Nanobody substitutions against a PASTA domain-containing protein

The target is a PASTA domain-containing protein from Haloechinothrix.

Target sequence: MSGQLPEITEVPDVVGFDAREACAIVRSAGLVPYGPDYTAEPESGVVMAQAPIANAGAECGAAVFLWAARGGHAHEPGPPEKDPGKTLEPA

Starting nanobody, numbered sequentially along the chain: QLQLVESGGGLVQAGGSMRLSCAASGFSDIYVMGWHRQAPGKQRELVAKIGRTGALYDDSVKGRFTISRDNTKNTVYLQMNSLKVEDTAVYYCAARAYEGGILADYWGQGTQVTVSS

Computed backbone of the complex, before any changes:
Amino acid sequence: MSGQLPEITEVPDVVGFDAREACAIVRSAGLVPYGPDYTAEPESGVVMAQAPIANAGAECGAAVFLWAARGGHAHEPGPPEKDPGKTLEPA
Amino acid sequence: QLQLVESGGGLVQAGGSMRLSCAASGFSDIYVMGWHRQAPGKQRELVAKIGRTGALYDDSVKGRFTISRDNTKNTVYLQMNSLKVEDTAVYYCAARAYEGGILADYWGQGTQVTVSS
Repeated sequence: MSGQLPEITEVPDVVGFDAREACAIVRSAGLVPYGPDYTAEPESGVVMAQAPIANAGAECGAAVFLWAARGGHAHEPGPPEKDPGKTLEPA
Repeated sequence: QLQLVESGGGLVQAGGSMRLSCAASGFSDIYVMGWHRQAPGKQRELVAKIGRTGALYDDSVKGRFTISRDNTKNTVYLQMNSLKVEDTAVYYCAARAYEGGILADYWGQGTQVTVSS
């Protein structure tokens, strides 16, 4: 079997995306998303941190670890004065 | 203090093009910006989001819409080509930012895009 040189890609910047979106972006870059310490990829919350850092080189198939936080996004409305019309759902 | 201001909406014929802009002011650290839209009688849906390096698009707009961002001005753009009547909606700018130690979503008031046949 021939030795295949590893393909190199760049780690995407996914901080600030919803967890599912971040995981999709990581997979599209040829990488594998996980939670910390190879736990299951996050499915909810917002990615607050990642490892490796964005734009780092990584072998295709390498892990990207994502730290997601639930509470900081789901219940945090914008400043009250700036968007008084912001409601649960537009019609 | 914190404000998102959309511009560029209006009336356009099907097959035409339009560019939306959204300027964010008063924010110190914006992670993700994007566009959502809401057609009459429908729920608001994602159109596109952009971080520093990556973008996501709804399948219905891939290949026709391009999101871009000028981080030095905290401004996001949506170039809409090959417009269809189905693209008619109010388009809302959104930003996800840390302010006062809280990561939250902020929304603009929306700009109407109307695509006539």

Every structure and binding outcome described here is a computational prediction, not a measurement.

With the starting nanobody as the parent sequence, what does p.Arg96Tyr in CDR3 do?

Result: Predicted affinity is far lower. The binder's Arg96 forms a salt bridge with target Asp18, hydrogen-bonds to the backbone of target Gly16, and rests against Gly16 and Val46. Tyrosine cannot supply the positive charge, a plausible cause, although the variant gives no reliable binding geometry to inspect.

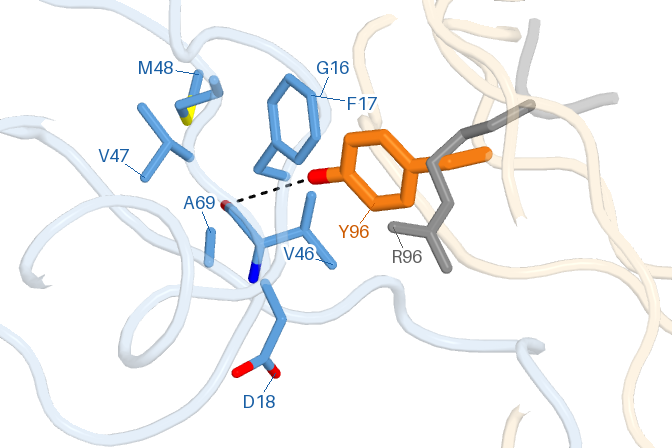
Substitution p.Arg96Tyr, with the old side chain gray, the new one orange, and target residues including Gly16, Asp18 and Val46 blue. These views use one predicted model apiece and draw its polar contacts as dashes; the text goes by what most predictions agree on, which may be fewer bonds.

Does an aromatic ring further along CDR3, p.Leu103Tyr, make a difference?

Result: Computed binding is about the same, and the parent sequence stays. Like leucine, tyrosine contacts target Met48, and in a shifted pose it adds target Val46 and a backbone hydrogen bond with target Gly72. Binder Tyr92 and Asp105 also gain partners, so extra contacts alone need not make a better design.

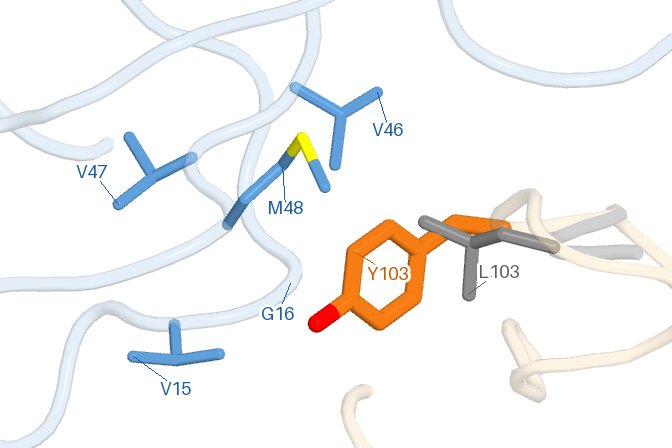
Substitution p.Leu103Tyr near target Val46 and Met48, with the old binder overlaid on the new pose.

What follows from p.Lys49Asn in CDR2?

Result: The modelled interface deteriorates sharply. Binder Lys49 lies against target Phe17 and pairs with the charge of Glu21 on a target helix. Asparagine is shorter and neutral, so it probably serves neither role well, and the variant cannot be placed with confidence.

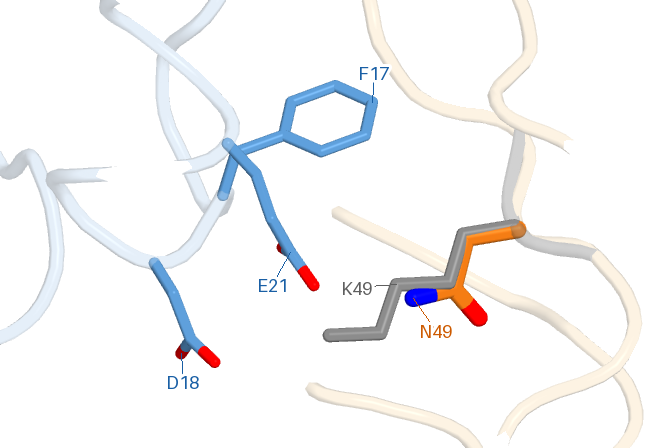
Substitution p.Lys49Asn, overlaid on the parent pose, with target Phe17, Asp18 and Glu21.

How does a design with changes in both CDR2 and CDR3, p.Gly51Arg + p.Tyr98Leu, fare?

Result: The pair is expected to reduce affinity. In the parent sequence, Gly51 only grazes target Phe17, as Tyr98 does target Met48. Arginine may be hard to fit where glycine sat, but the new pose is uncertain and neither substitution is tested alone.

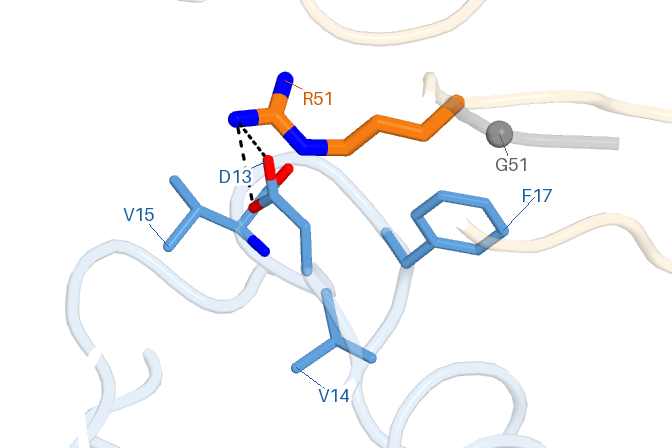
Substitution p.Gly51Arg beside target Asp13, Val15 and Phe17.

What if one positive residue replaces another in CDR2, as in p.Arg52Lys?

Result: Predicted affinity is essentially unchanged, and arginine is retained. The pose shifts, and lysine still lies against target Asp13 but lacks arginine's salt bridge to it. That particular bridge therefore seems dispensable.

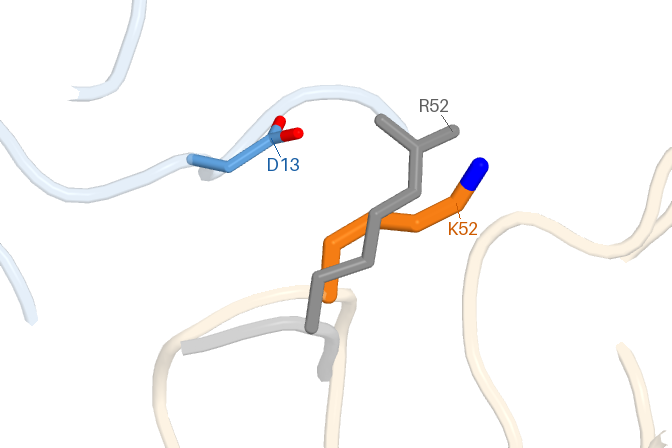
Substitution p.Arg52Lys next to target Asp13.

What happens with a small polar residue in CDR3, p.Arg96Ser?

Result: Computed binding goes down steeply, and no dependable pose emerges. Serine is uncharged and probably too short to span target Gly16, Asp18 and Val46 as arginine does. With both a large and a small neutral residue faring badly, size alone is an unlikely explanation.

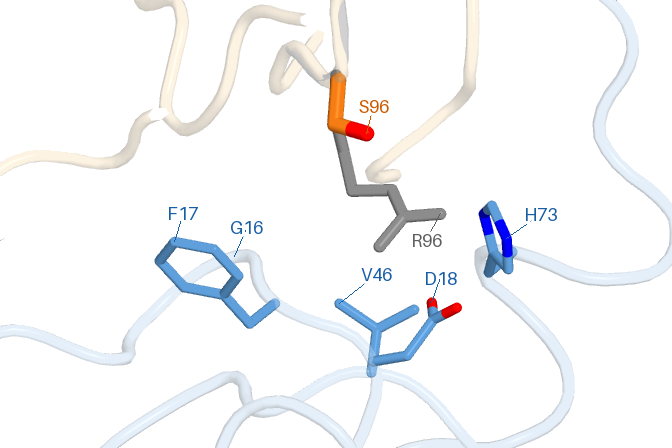
Substitution p.Arg96Ser, overlaid on the parent pose, with target Gly16, Asp18 and Val46.

And if CDR3 gains a hydroxyl through p.Ala104Ser?

Result: The modelled interface holds about level, so the substitution is not kept. Binder Ala104 has no consistent partner, and serine merely brushes target His73 as the pose moves. The hydroxyl apparently finds little to do.

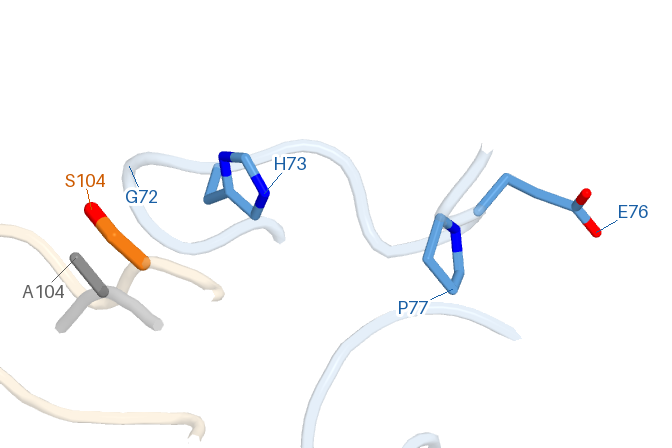
Substitution p.Ala104Ser near target Gly72, His73, Glu76 and Pro77.

What should we expect from p.Arg96Lys + p.Asp105Ser, both in CDR3?

Result: Predicted affinity is much lower, with no trustworthy pose. Binder Asp105 only skims target His73, Glu76, Pro77 and Lys86, so suspicion falls on position 96. Lysine keeps the charge but lacks arginine's flat, multiply hydrogen-bonding guanidinium group. That may matter at target Gly16 and Asp18, though a double substitution cannot establish it.

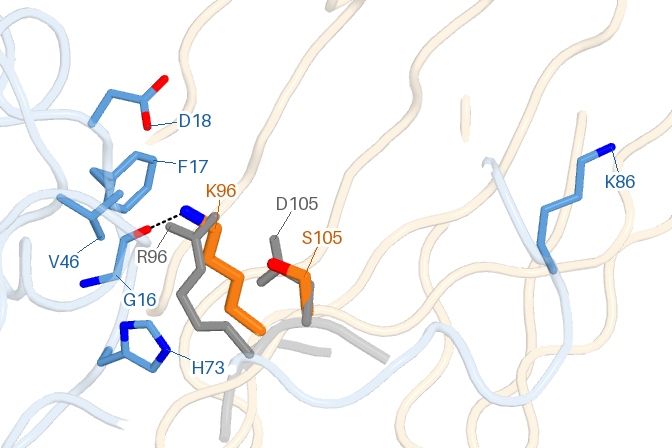
Substitutions p.Arg96Lys + p.Asp105Ser with target Gly16, Asp18, Val46, His73 and Lys86.

Where does p.Gly54Val + p.Ile102Ser, in CDR2 and CDR3 respectively, take the design?

Result: The modelled interface improves greatly, and this design becomes the parent sequence. Binder Gly54 hardly reaches target Phe17, whereas valine settles against Ile25 on the target helix. The pose shifts, and binder Thr53 gives up its contact and hydrogen bond with target Asp13. Position 102 has no stable partner before or after. The new hydrophobic contact is thus the likelier explanation, but the two substitutions are not tested separately.

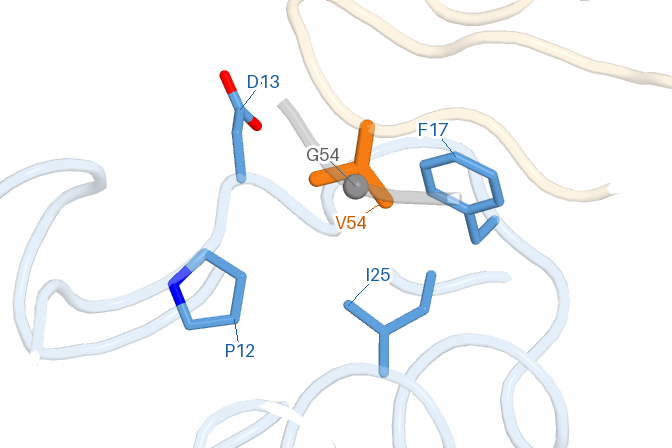
Substitution p.Gly54Val among target Pro12, Asp13, Phe17 and Ile25.

On this new parent sequence, what does p.Arg52Leu in CDR2 do?

Result: It is expected to reduce affinity severely, and the variant's placement is unresolved. Binder Arg52 now rests against target Asp13 without a salt bridge. Since lysine is tolerated in the earlier background, a long, positive side chain probably suits this acidic neighbour better than a branched hydrocarbon does.

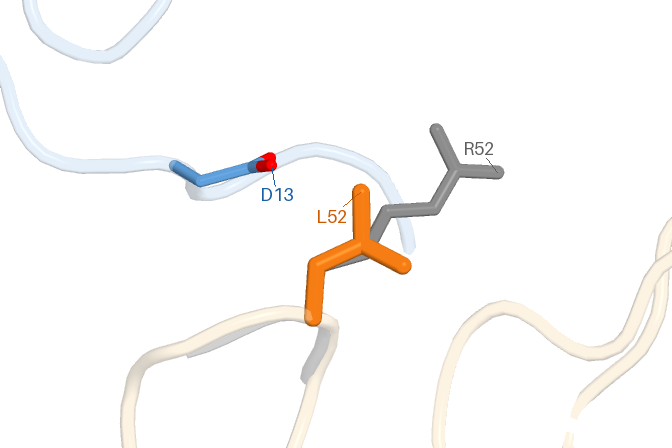
Substitution p.Arg52Leu, overlaid on the parent pose, beside target Asp13.

How does CDR2 respond to p.Lys49Ile?

Result: Computed binding goes far down, again without a credible pose. Isoleucine could in principle offer target Phe17 a nonpolar surface, but it cannot replace lysine's salt bridge to target Glu21. Together with the asparagine design, this suggests that position 49 needs charge and reach.

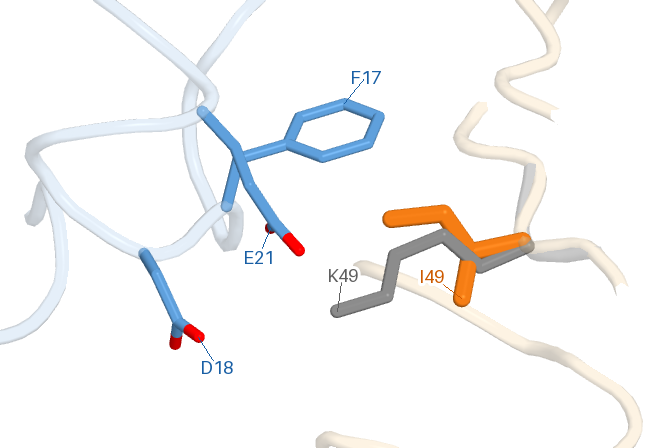
Substitution p.Lys49Ile, overlaid on the parent pose, with target Phe17, Asp18 and Glu21.

Does exchanging isomers in CDR2, p.Leu56Ile, matter?

Result: Predicted affinity is higher, and the substitution joins the parent sequence. Both side chains touch target Phe17, Glu21 and Ile25, so the local partners do not explain the gain. Branching nearer the backbone may fit the helix better. Elsewhere, binder Asp105 gains a backbone hydrogen bond with target His75.

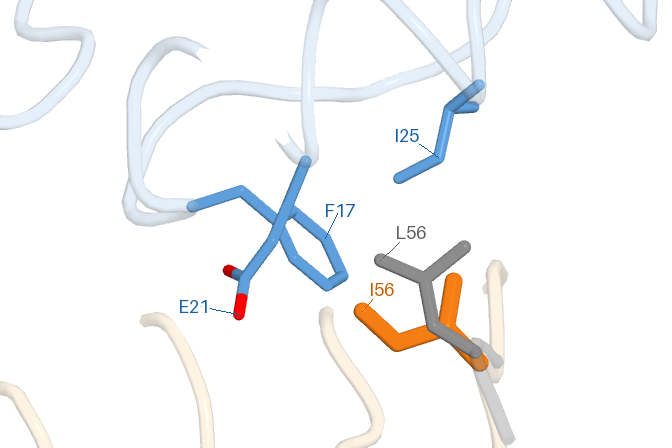
Substitution p.Leu56Ile facing target Phe17, Glu21 and Ile25.

What comes of p.Tyr31Ser + p.Arg52Asp, spanning CDR1 and CDR2?

Result: The modelled interface deteriorates badly, leaving no reliable arrangement. Binder Tyr31 covers target Val15 and Gly16, which a small serine would struggle to do, and Asp52 would bring a negative charge close to target Asp13. Either or both could be responsible.

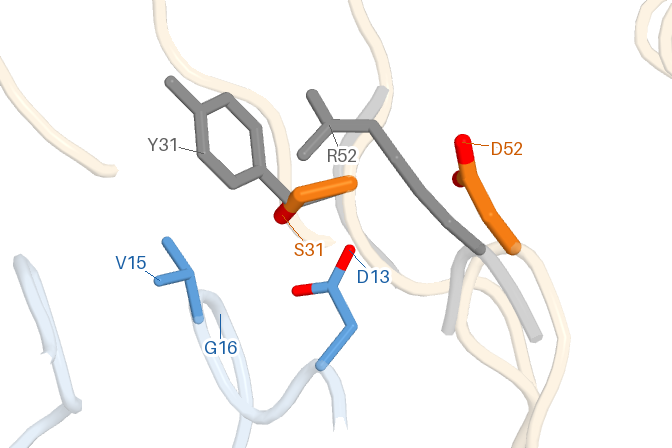
Substitutions p.Tyr31Ser + p.Arg52Asp, overlaid on the parent pose, with target Asp13, Val15 and Gly16.

What if an acidic CDR3 residue turns hydrophobic, through p.Asp105Leu?

Result: Computed binding goes down. The backbone hydrogen bond to target His75 disappears, and leucine makes only glancing contact with target His73, Ala74, His75 and Glu89. Binder Arg96 also loses its hydrogen bond to target Gly16. A side chain can apparently influence how its loop sits, even when the backbone makes the contact.

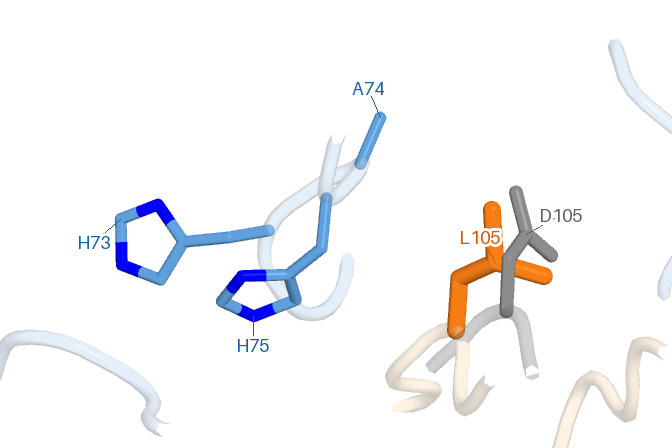
Substitution p.Asp105Leu alongside target His73, Ala74 and His75.

How does p.Gly51Lys + p.Asp105Ala, in CDR2 and CDR3, compare with the parent sequence?

Result: Predicted affinity is lower, despite several new contacts. Binder Lys51 meets target Phe17, forms a salt bridge with target Asp13 and hydrogen-bonds to the backbone of target Val15. Binder Ala105 touches target Ala74 and keeps the backbone bond to His75, which binder Glu99 now also engages. However, binder Arg96 loses its hold on target Gly16 and Val46, and that loss plausibly outweighs the gains.

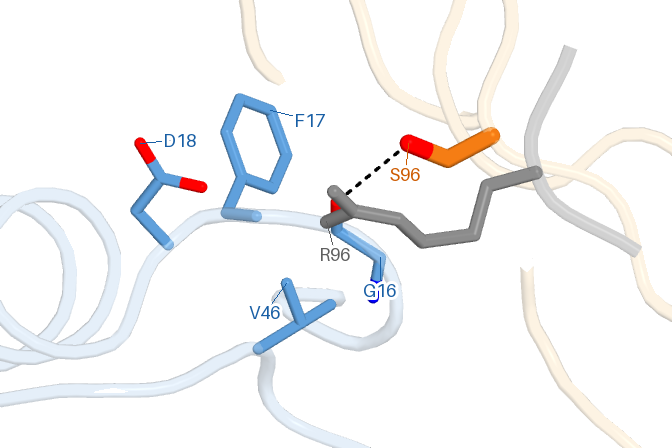
Substitution p.Arg96Ser with target Gly16, Phe17, Asp18 and Val46.



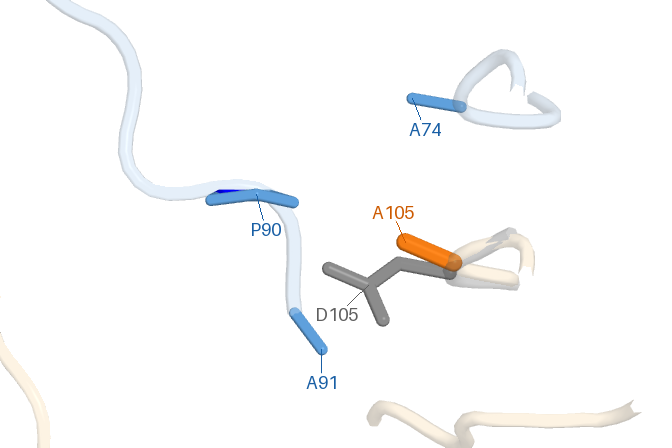
Substitution p.Asp105Ala near target Ala74, Pro90 and Ala91.

And what of p.Arg96Ser in CDR3, tried on this same parent sequence just before that pair?

Result: It is expected to reduce affinity greatly. Here a shifted pose can be inspected: serine still touches target Gly16 and hydrogen-bonds to its backbone, but the salt bridge to target Asp18 and the contact with target Val46 are gone. Those interactions probably account for much of arginine's value.

What does a flexible side chain in place of a CDR3 ring, p.Tyr98Met, bring?

Result: The modelled interface improves, and the substitution is carried forward. Tyrosine in the parent sequence lies against target Met48, and methionine keeps that partner. The pose shifts, and binder Glu99 gains a hydrogen bond to target His75. Methionine's flexibility may let the loop settle while preserving the nonpolar contact.

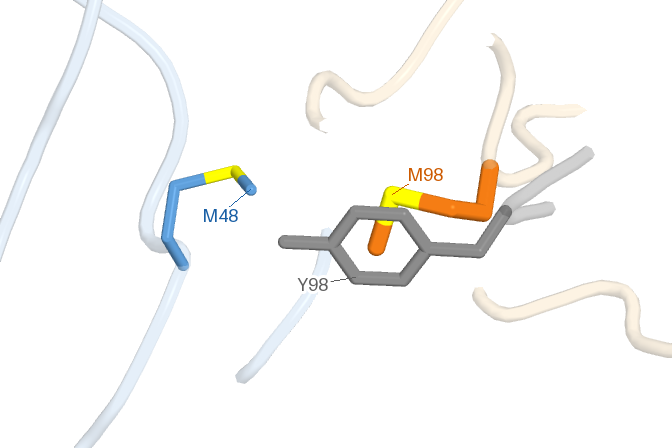
Substitution p.Tyr98Met beside target Met48.

That design is the best overall, with predicted affinity far higher than at the start and a confidently modelled interface. It carries p.Gly54Val + p.Leu56Ile + p.Tyr98Met + p.Ile102Ser.

Final sequence: QLQLVESGGGLVQAGGSMRLSCAASGFSDIYVMGWHRQAPGKQRELVAKIGRTVAIYDDSVKGRFTISRDNTKNTVYLQMNSLKVEDTAVYYCAARAMEGGSLADYWGQGTQVTVSS

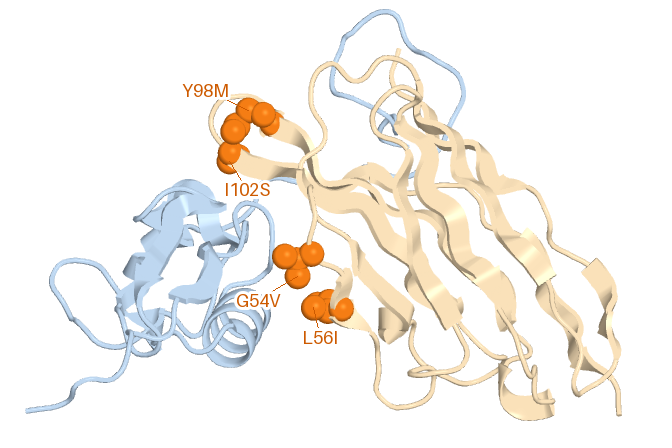
The whole final complex, with the target pale blue, the binder pale orange, and side chains that differ from the start as orange spheres.

What, then, does this target want from a binder? The predictions favor long, positive side chains facing its acidic residues: arginine at binder position 96 for target Asp18 and the Gly16 backbone, lysine at 49 for target Glu21 and, in the final model, Asp18, and arginine or perhaps lysine at 52 beside target Asp13.

Around these, they favor nonpolar contacts. Binder Val54 and Ile56 meet the target helix at Ile25, binder Tyr31 and Val32 cover the target loop from Val15 to Phe17, and binder Met98 and Leu103 rest on the target strand at Met48. Backbone hydrogen bonds complete the modelled interface, from binder Leu103 to target Gly72 and from binder Asp105 and Trp107 to target His75.

The predictions argue against removing the positive charge at binder positions 49, 52 or 96, and against leucine at 105. Long, basic residues at 51 also look unfavorable, though they appear only in paired substitutions. New contacts seem a poor trade whenever they loosen the hold of binder Arg96.